Antibody Fv variants against a 2'-5' RNA ligase

One arginine stands out in this site on the target, a 2'-5' RNA ligase: it sits on a strand and meets two acidic side chains and a leucine of the starting antibody Fv. All structures and binding outcomes described here come from prediction, and none has been measured.

Target sequence: MHSLELLLDPASDEAVRDEWRVLSAAGLPSQGDHAGTSNAPHVTLVARPGLDPAADPRLLPLSAALPLPAELGGLLLFGAPPRGLVLVRPVVVTGELLDLHARVHESLGGAGDVPHTVPGRWTPHVTLASRLTPEQVARAVDALADADIPSTRPVVLSQLRRWDPSTGAIIALGPVTADEGDGAGRRPRRSGERTRDGLE

Starting design: VH: QVQLKESGPGLVAPSQSLSITCTVSGFLLDFFGVNWIRQPPGKGLEWLGMILDDGEKFYNSALKSRLSITKDNSKSQVFLKMNSLQTDDTARYYCARTISYEGYLVAPLYWGQGTLVTVSA VL: DIQMTQTTSSLSASLGDRVTISCRASHDIDNLLNWYQQKPDGTLKLLIYYAENLMSGVPSRFSGSGSGTDYSLTISNLEQEDVATYFCQQFFTDPATFGGGTKLEIK

The predicted pose of the binder on its target:
């Protein structure tokens, strides 16, 4: 699926990657098992079989709603047994988050959305693992508890991006990744200055 | 633009093995899975199996003992092998790119033109 | 395995007609159903996924509906290019299974 995604701030990104590592260390499926710089904790706003790049200019201004404070909730399961369970953390739903989601869909236009990503039917979340069995879910719960992973976590939604799996490309849709420093003596951040999985 | 093309032997004797290559372009096997489907002449479609982006494989349980699906991401190729062919394995064999969302929404989206395989003495 | 049944194997209709093709699953498949078009030359494409979601580039005269075990594909204002065989396919469980197909012809 092509997707529009919200990335987390660097501290929250690292915290979710710690959860991924706990699952991998336990011998369980984990989102962290996927290599590459495109693999980052994210919240999916839109998922479609295709996304037209011509829409990108209409999406860029919507990143002005970021950074957006949010909260990750307790563990949640999507999918179905025997092998299709998806372990996630929901994002606590707020008016601002729903407004951003609705405005993204309005600006994008078109159809062909995965049904549970449309406004009014959306469950925002960050994925920890997919293709789990019920036994593996039980082990995942134990592993996270044994590692003292908190049941909830404040996060900041920081960046908007488009994922193009046909080419493996990531298209940054803002806000500009330059240093947010204000006042005298600050310098603009350069793209790639802090290149990690979350950006550039 | 997304394309898939099957290349197979055309004619195969009974009890022999079938090997078909699906060559893909316009997408990366690193991020998409591929299904194999066949259609006997004048009949419906039968799903054979699939290989996902991460290399996990799924087979039709009725045929699993005779099937092997592999791939080479760097060559943009997916391979179907079927052993112990019989005359009722005569069919047009298709490869098709999988579309999935969160590991559980799976559909063949883009199809190859198919390659006819005839199993005849 | 989940069996998919298309009881009508062949259907004749006139240009401009509204045509409905039915598909029944042996078990509730929770709208995890696709519709495919196979042209006379053998080419296949996905028309509708998740029971009712129209693929980009598919004419709006195509629509999908249904729930549980009973699903339908509707073609309004039938055109000559719609001559094809139509297959439903479930992806609720492995193996993904197809209906037997419904061949649509113009009178």

Numbering is sequential along each chain, not by an antibody scheme. Binder residues are marked heavy-chain or light-chain; all others, including that arginine, Arg131, belong to the target. Each round modifies the best design so far, and changes are carried forward only where stated.

Round 1 makes light-chain Y49K, at a framework tyrosine that rests on Pro49 and hydrogen-bonds to the backbone of Gly112 and Asp113. With this change, predicted association seems to deteriorate sharply. No reliable binding geometry emerges, so the lysine's contacts are unknown; a flexible cation is presumably a poor substitute for the ring and its hydroxyl.

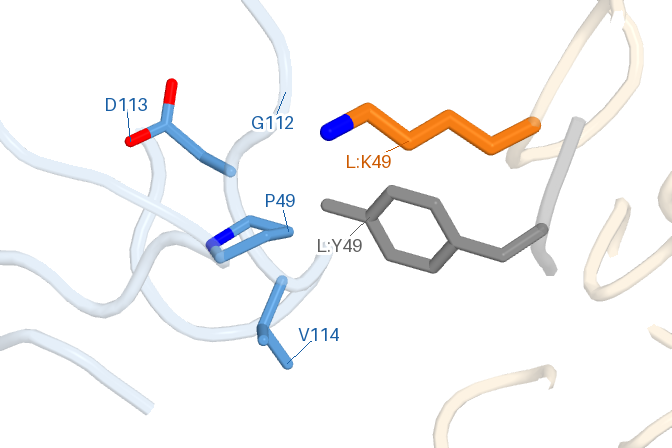
Light-chain Y49K, with the old side chain in gray, the new one in orange, and target Pro49, Gly112, Asp113 and Val114 in blue. In every panel, a dashed line is a polar contact in that particular model; only those that persist from model to model count as bonds in the text.

Round 2 makes heavy-chain F31V in CDR-H1, where the phenylalanine lies against Trp163, Pro165 and Gly168. Taken on its own, the change appears to disfavor predicted binding. The valine only grazes Pro165, the binder shifts, and heavy-chain Phe32 leaves Ser166. Valine is probably too short to cover this patch, and contacts gained elsewhere seem not to compensate.

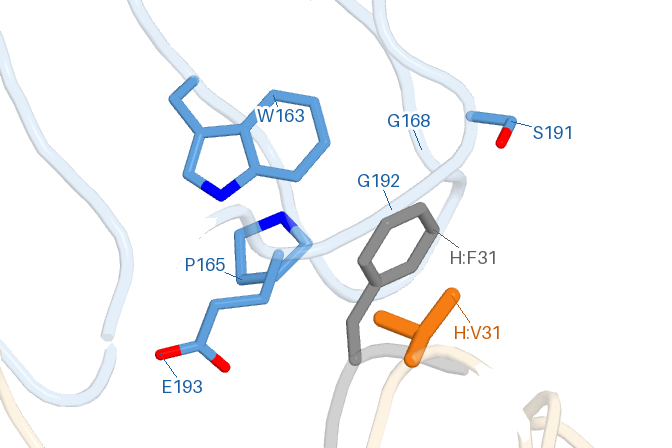
Heavy-chain F31V, with target residues including Trp163, Pro165 and Gly168.

Round 3 makes light-chain N53D+D94E. The CDR-L2 asparagine brushes Asp113 and Pro115, and the CDR-L3 aspartate forms a salt bridge with Arg83. The variant is predicted to bind on par with the best design so far. The new aspartate and glutamate only skim Asp113 and Arg83, respectively. Heavy-chain Glu56 now pairs with Arg83, which may offset the lost bridge.

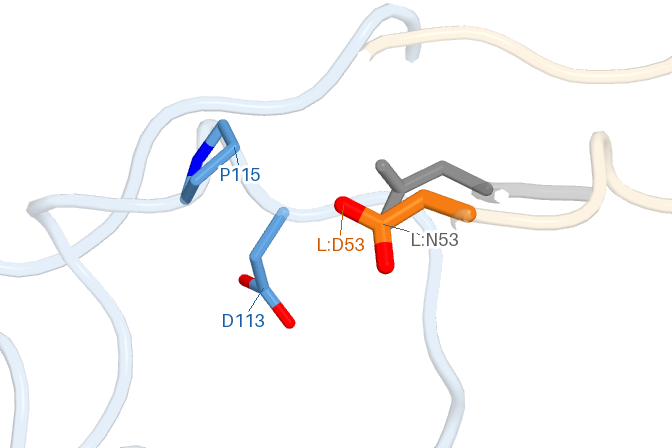
Light-chain N53D, with target Asp113 and Pro115.

Round 4 makes heavy-chain L109V + light-chain Y50R. The CDR-H3 leucine just reaches Pro49, while the CDR-L2 tyrosine sits against Pro115. With this pair, modelled association seems to weaken. The valine has no lasting target contact, the arginine stays on Pro115, and the binder moves. A charge may suit that nonpolar surface less than a ring does, although neither change is isolated.

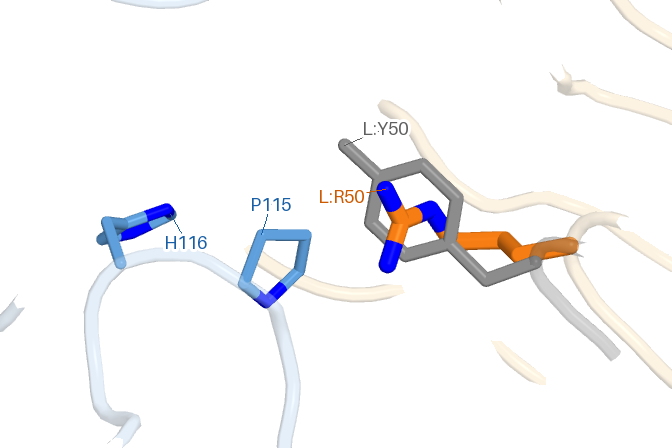
Light-chain Y50R, with target Pro115 and His116.

Round 5 makes light-chain Y49A, replacing the tyrosine that engages Pro49, Gly112 and Asp113. By itself, the change appears to disfavor computed binding. Alanine keeps no consistent contact, although heavy-chain Leu109 settles against Pro49. As with lysine, loss of the tyrosine's packing and hydrogen bonds is the likely cost.

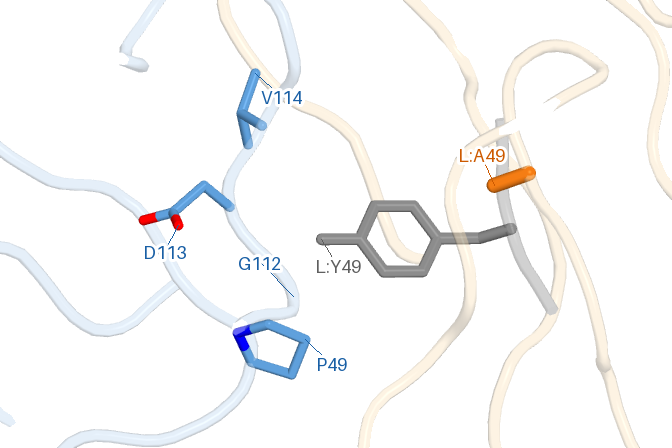
Light-chain Y49A, with target Pro49, Gly112, Asp113 and Val114.

Round 6 makes heavy-chain D54P+Y101Q. The CDR-H2 aspartate pairs with Arg131, and the CDR-H3 tyrosine nestles among Met1, Ala47, Val114 and His116. Predicted binding is likely looser than in the best design so far. The binder shifts, placing the proline against Asp33 and His34 and the glutamine loosely near His34 and Trp163; heavy-chain Glu102 loses its hydrogen bond to His125. The missing salt bridge, the missing ring or both could be responsible.

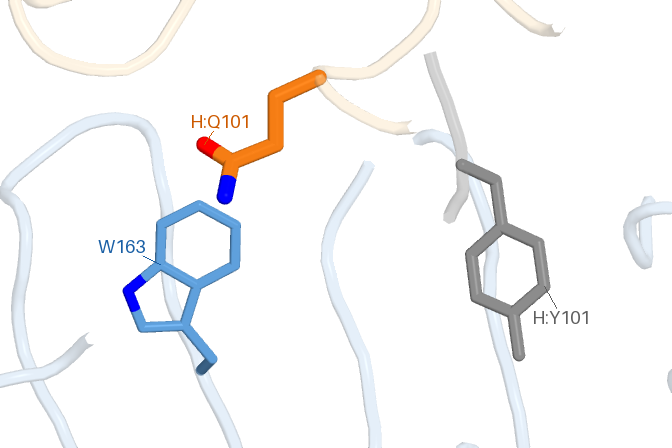
Heavy-chain Y101Q, with target Trp163 and the old binder superposed on the new pose.

Round 7 makes heavy-chain F27N+Y104R. The CDR-H1 phenylalanine grazes Ser166; the CDR-H3 tyrosine contacts Gly79 and His116, hydrogen-bonding to the latter. With both changes, predicted association seems to hold. The asparagine has no regular partner, and the arginine just reaches Gly84. Heavy-chain Phe32 loses its packing, but new contacts, including heavy-chain Leu28 on Ser166, may balance the losses.

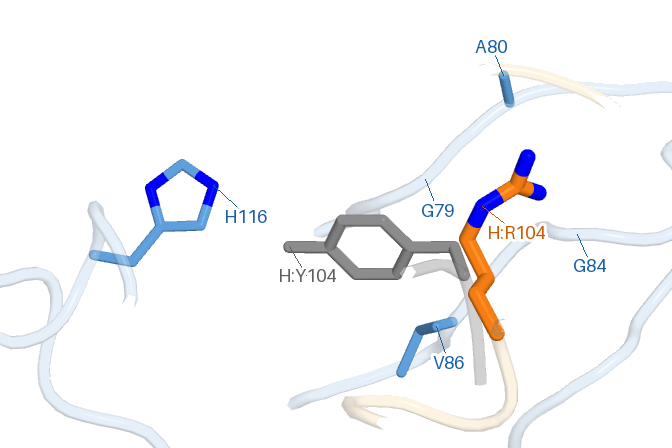
Heavy-chain Y104R, with target Gly79, Ala80, Gly84, Val86 and His116.

Round 8 makes heavy-chain G26Q, at a CDR-H1 glycine in marginal contact with Ser166. Taken alone, the change appears neutral for predicted binding. Glutamine touches Ser166 just as lightly, suggesting a peripheral position with room for a side chain.

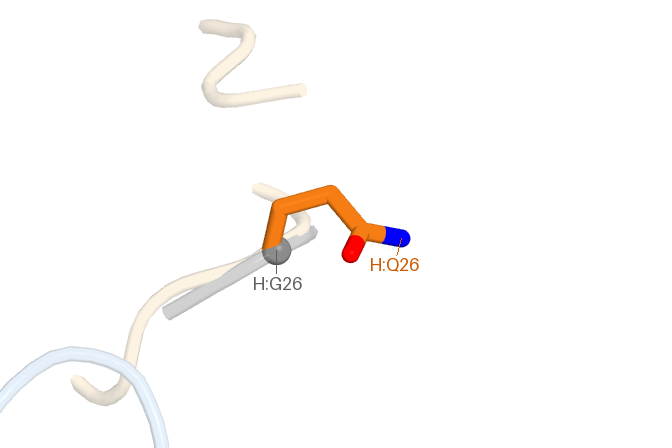
Heavy-chain G26Q, with no target residue near enough to be drawn.

Round 9 makes heavy-chain L105V in CDR-H3, where the leucine skims Met1 and Val114. The variant is expected to bind about as well as the best design so far. Valine has no persistent target contact, while light-chain Tyr50 picks up Val114. The leucine's faint contacts probably contribute little.

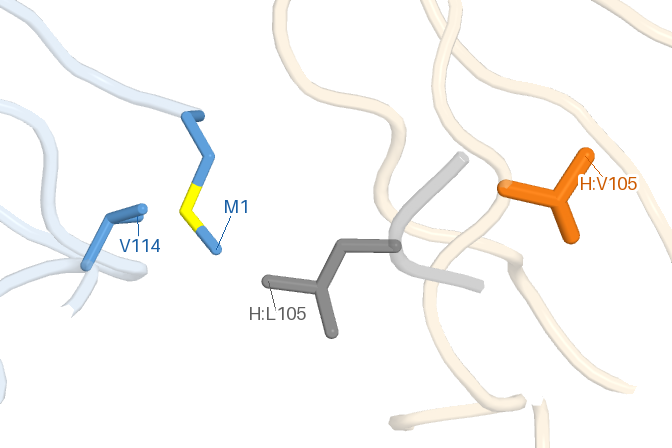
Heavy-chain L105V, with target Met1 and Val114.

Round 10 makes heavy-chain Y104L+L105P, replacing the tyrosine on Gly79 and His116 and the leucine near Met1 and Val114. With this pair, predicted association seems to improve, and both changes are carried forward. The new leucine lies against Val86 and Arg131, and the proline brushes Arg83. The backbone of heavy-chain Ser100 now hydrogen-bonds to that of Met1, and the backbone of heavy-chain Gly103 to Arg131. Proline may steady a loop shape that seats the leucine on nonpolar surface, but their contributions cannot be separated.

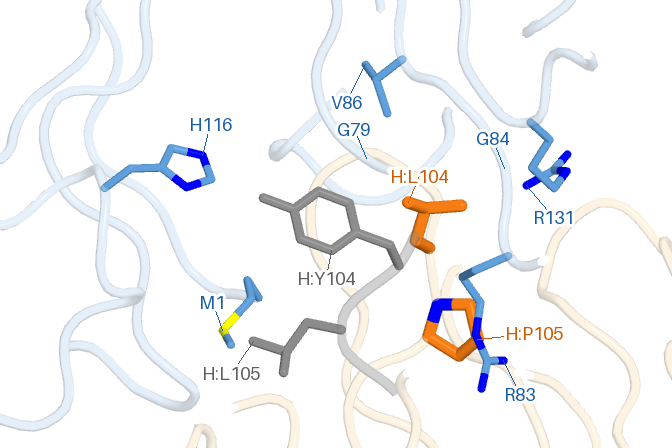
Heavy-chain Y104L+L105P, with target residues including Arg83, Val86, His116 and Arg131.

Round 11 makes heavy-chain D53Q + light-chain N53G. The CDR-H2 aspartate forms a salt bridge with Arg194, and the asparagine now rests on Gly112. Taken together, the changes appear to disfavor modelled binding. Glutamine merely grazes Leu199, as glycine does Ala111 and Gly112. The binder shifts, losing both backbone hydrogen bonds from round 10 and the contact of heavy-chain Leu104 with Val86. Removing either the charge pair or the packing side chain could explain this.

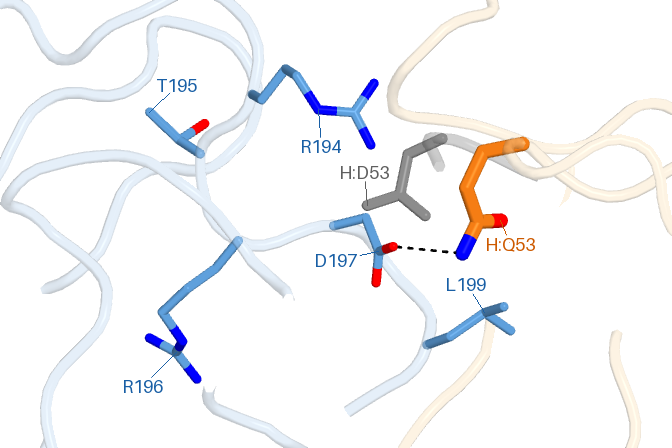
Heavy-chain D53Q, with target residues including Arg194 and Leu199.

Round 12 makes heavy-chain Y101W+E102V in CDR-H3. The tyrosine contacts Met1, Ala47 and Val114; the glutamate lies against Val86 and His125 and hydrogen-bonds to the histidine. Predicted binding is likely far looser than in the best design so far. The binder cannot be placed reliably, so no new contacts explain the result. Tryptophan may be too bulky, and valine's side chain cannot form the hydrogen bond.

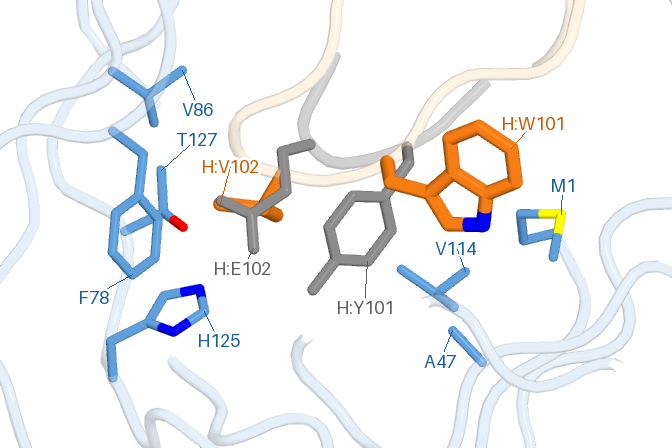
Heavy-chain Y101W+E102V, with target residues including Met1, Ala47, Val86, Val114 and His125.

Round 13 makes light-chain Y50F+N53V in CDR-L2, where the tyrosine covers Val114 and Pro115 and the asparagine meets Gly112. With these changes, computed association seems to improve greatly, and both are carried forward. Phenylalanine keeps the tyrosine's partners, and valine spans Gly112 and Pro115. Light-chain Tyr49 gains Met1 and light-chain Glu52 pairs with Arg121, although heavy-chain Ser100 loses its bond to Met1. Two nonpolar side chains plausibly match this loop better, though neither can be credited alone.

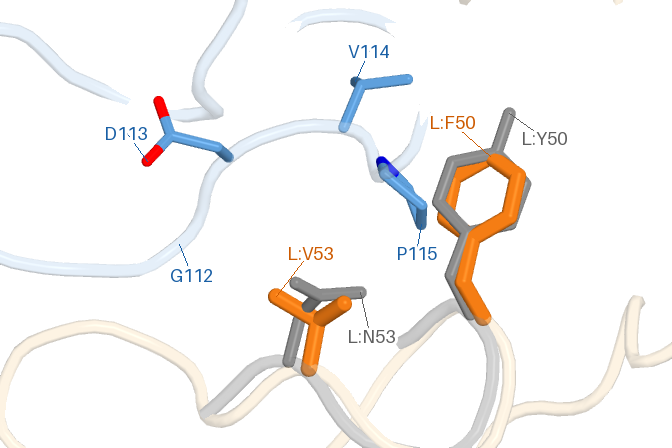
Light-chain Y50F+N53V, with target Gly112, Asp113, Val114 and Pro115.

Round 14 makes light-chain F91Q in CDR-L3, where the phenylalanine leans on Arg83 and hydrogen-bonds to it through the backbone. On its own, the change appears neutral for predicted binding. Glutamine retains the backbone bond, and light-chain Leu32 and Phe92 take up packing against Arg83, perhaps making the ring dispensable.

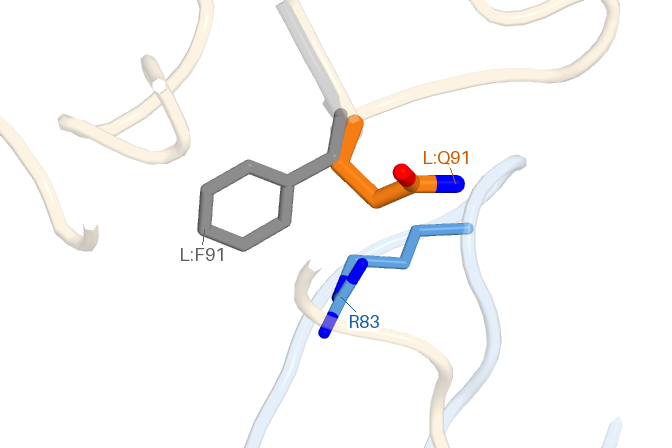
Light-chain F91Q, with target Arg83.

Round 15 makes heavy-chain L109D, at the CDR-H3 leucine that just reaches Pro49. The variant is predicted to bind more tightly than the best design so far, and the change is kept. Aspartate is equally marginal at Pro49, so its own contacts do not explain the gain. Heavy-chain Leu28 gains Ser166, heavy-chain Leu104 gains Gly84, and heavy-chain Pro105 trades a backbone hydrogen bond with Arg83 for packing, suggesting an indirect effect.

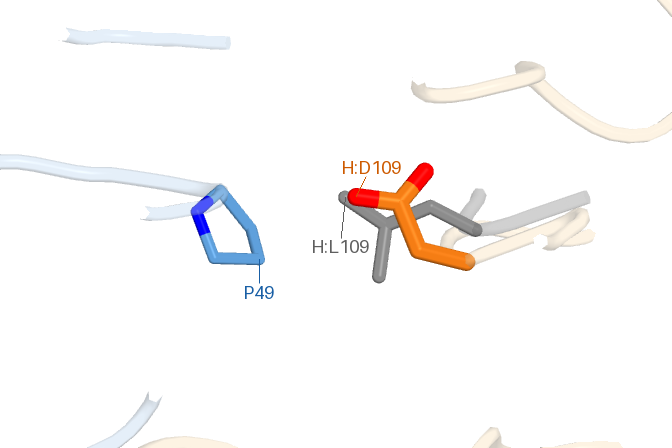
Heavy-chain L109D, with target Pro49.

The best design overall carries heavy-chain Y104L+L105P+L109D and light-chain Y50F+N53V, and its predicted binding ranks far above that of the starting design.

Final design: VH: QVQLKESGPGLVAPSQSLSITCTVSGFLLDFFGVNWIRQPPGKGLEWLGMILDDGEKFYNSALKSRLSITKDNSKSQVFLKMNSLQTDDTARYYCARTISYEGLPVAPDYWGQGTLVTVSA VL: DIQMTQTTSSLSASLGDRVTISCRASHDIDNLLNWYQQKPDGTLKLLIYFAEVLMSGVPSRFSGSGSGTDYSLTISNLEQEDVATYFCQQFFTDPATFGGGTKLEIK

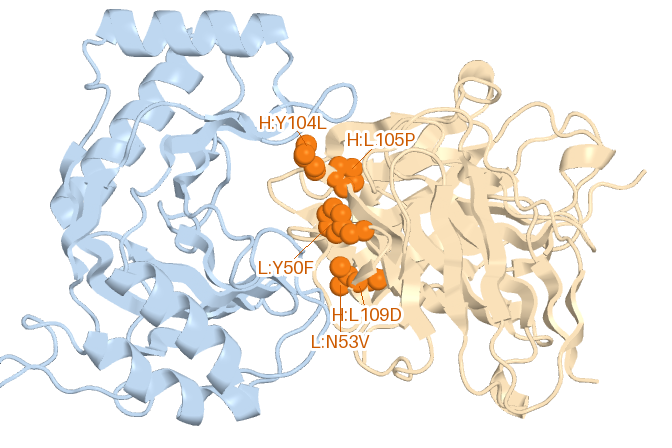
The whole final complex, with the target in pale blue, the binder in pale orange, and side chains that differ from the start as orange spheres.

For this target, the predictions favor aromatic rings against its loop prolines: heavy-chain Phe31 on Pro165 and neighboring Trp163, light-chain Tyr49 on Pro49 with a hydrogen bond to the Gly112 backbone, and light-chain Phe50 on Pro115, accompanied by nonpolar light-chain Val53. In CDR-H3 they favor heavy-chain Tyr101 on Ala47 and Val114, heavy-chain Glu102 hydrogen-bonded to His125 and Thr127, the heavy-chain Leu104–Pro105 pair near Val86 and Arg83, and aspartate at heavy-chain 109. The preferred design also meets arginines with acids: heavy-chain Asp54 and Glu56 at Arg131, light-chain Glu52 at Arg121, and light-chain Asp94 at Arg83.

The predictions disfavor valine at heavy-chain 31 and lysine or alanine at light-chain 49. Less certainly, because these changes come in pairs, they argue against arginine at light-chain 50, glycine at light-chain 53, and replacing heavy-chain Asp53, Asp54, Tyr101 or Glu102.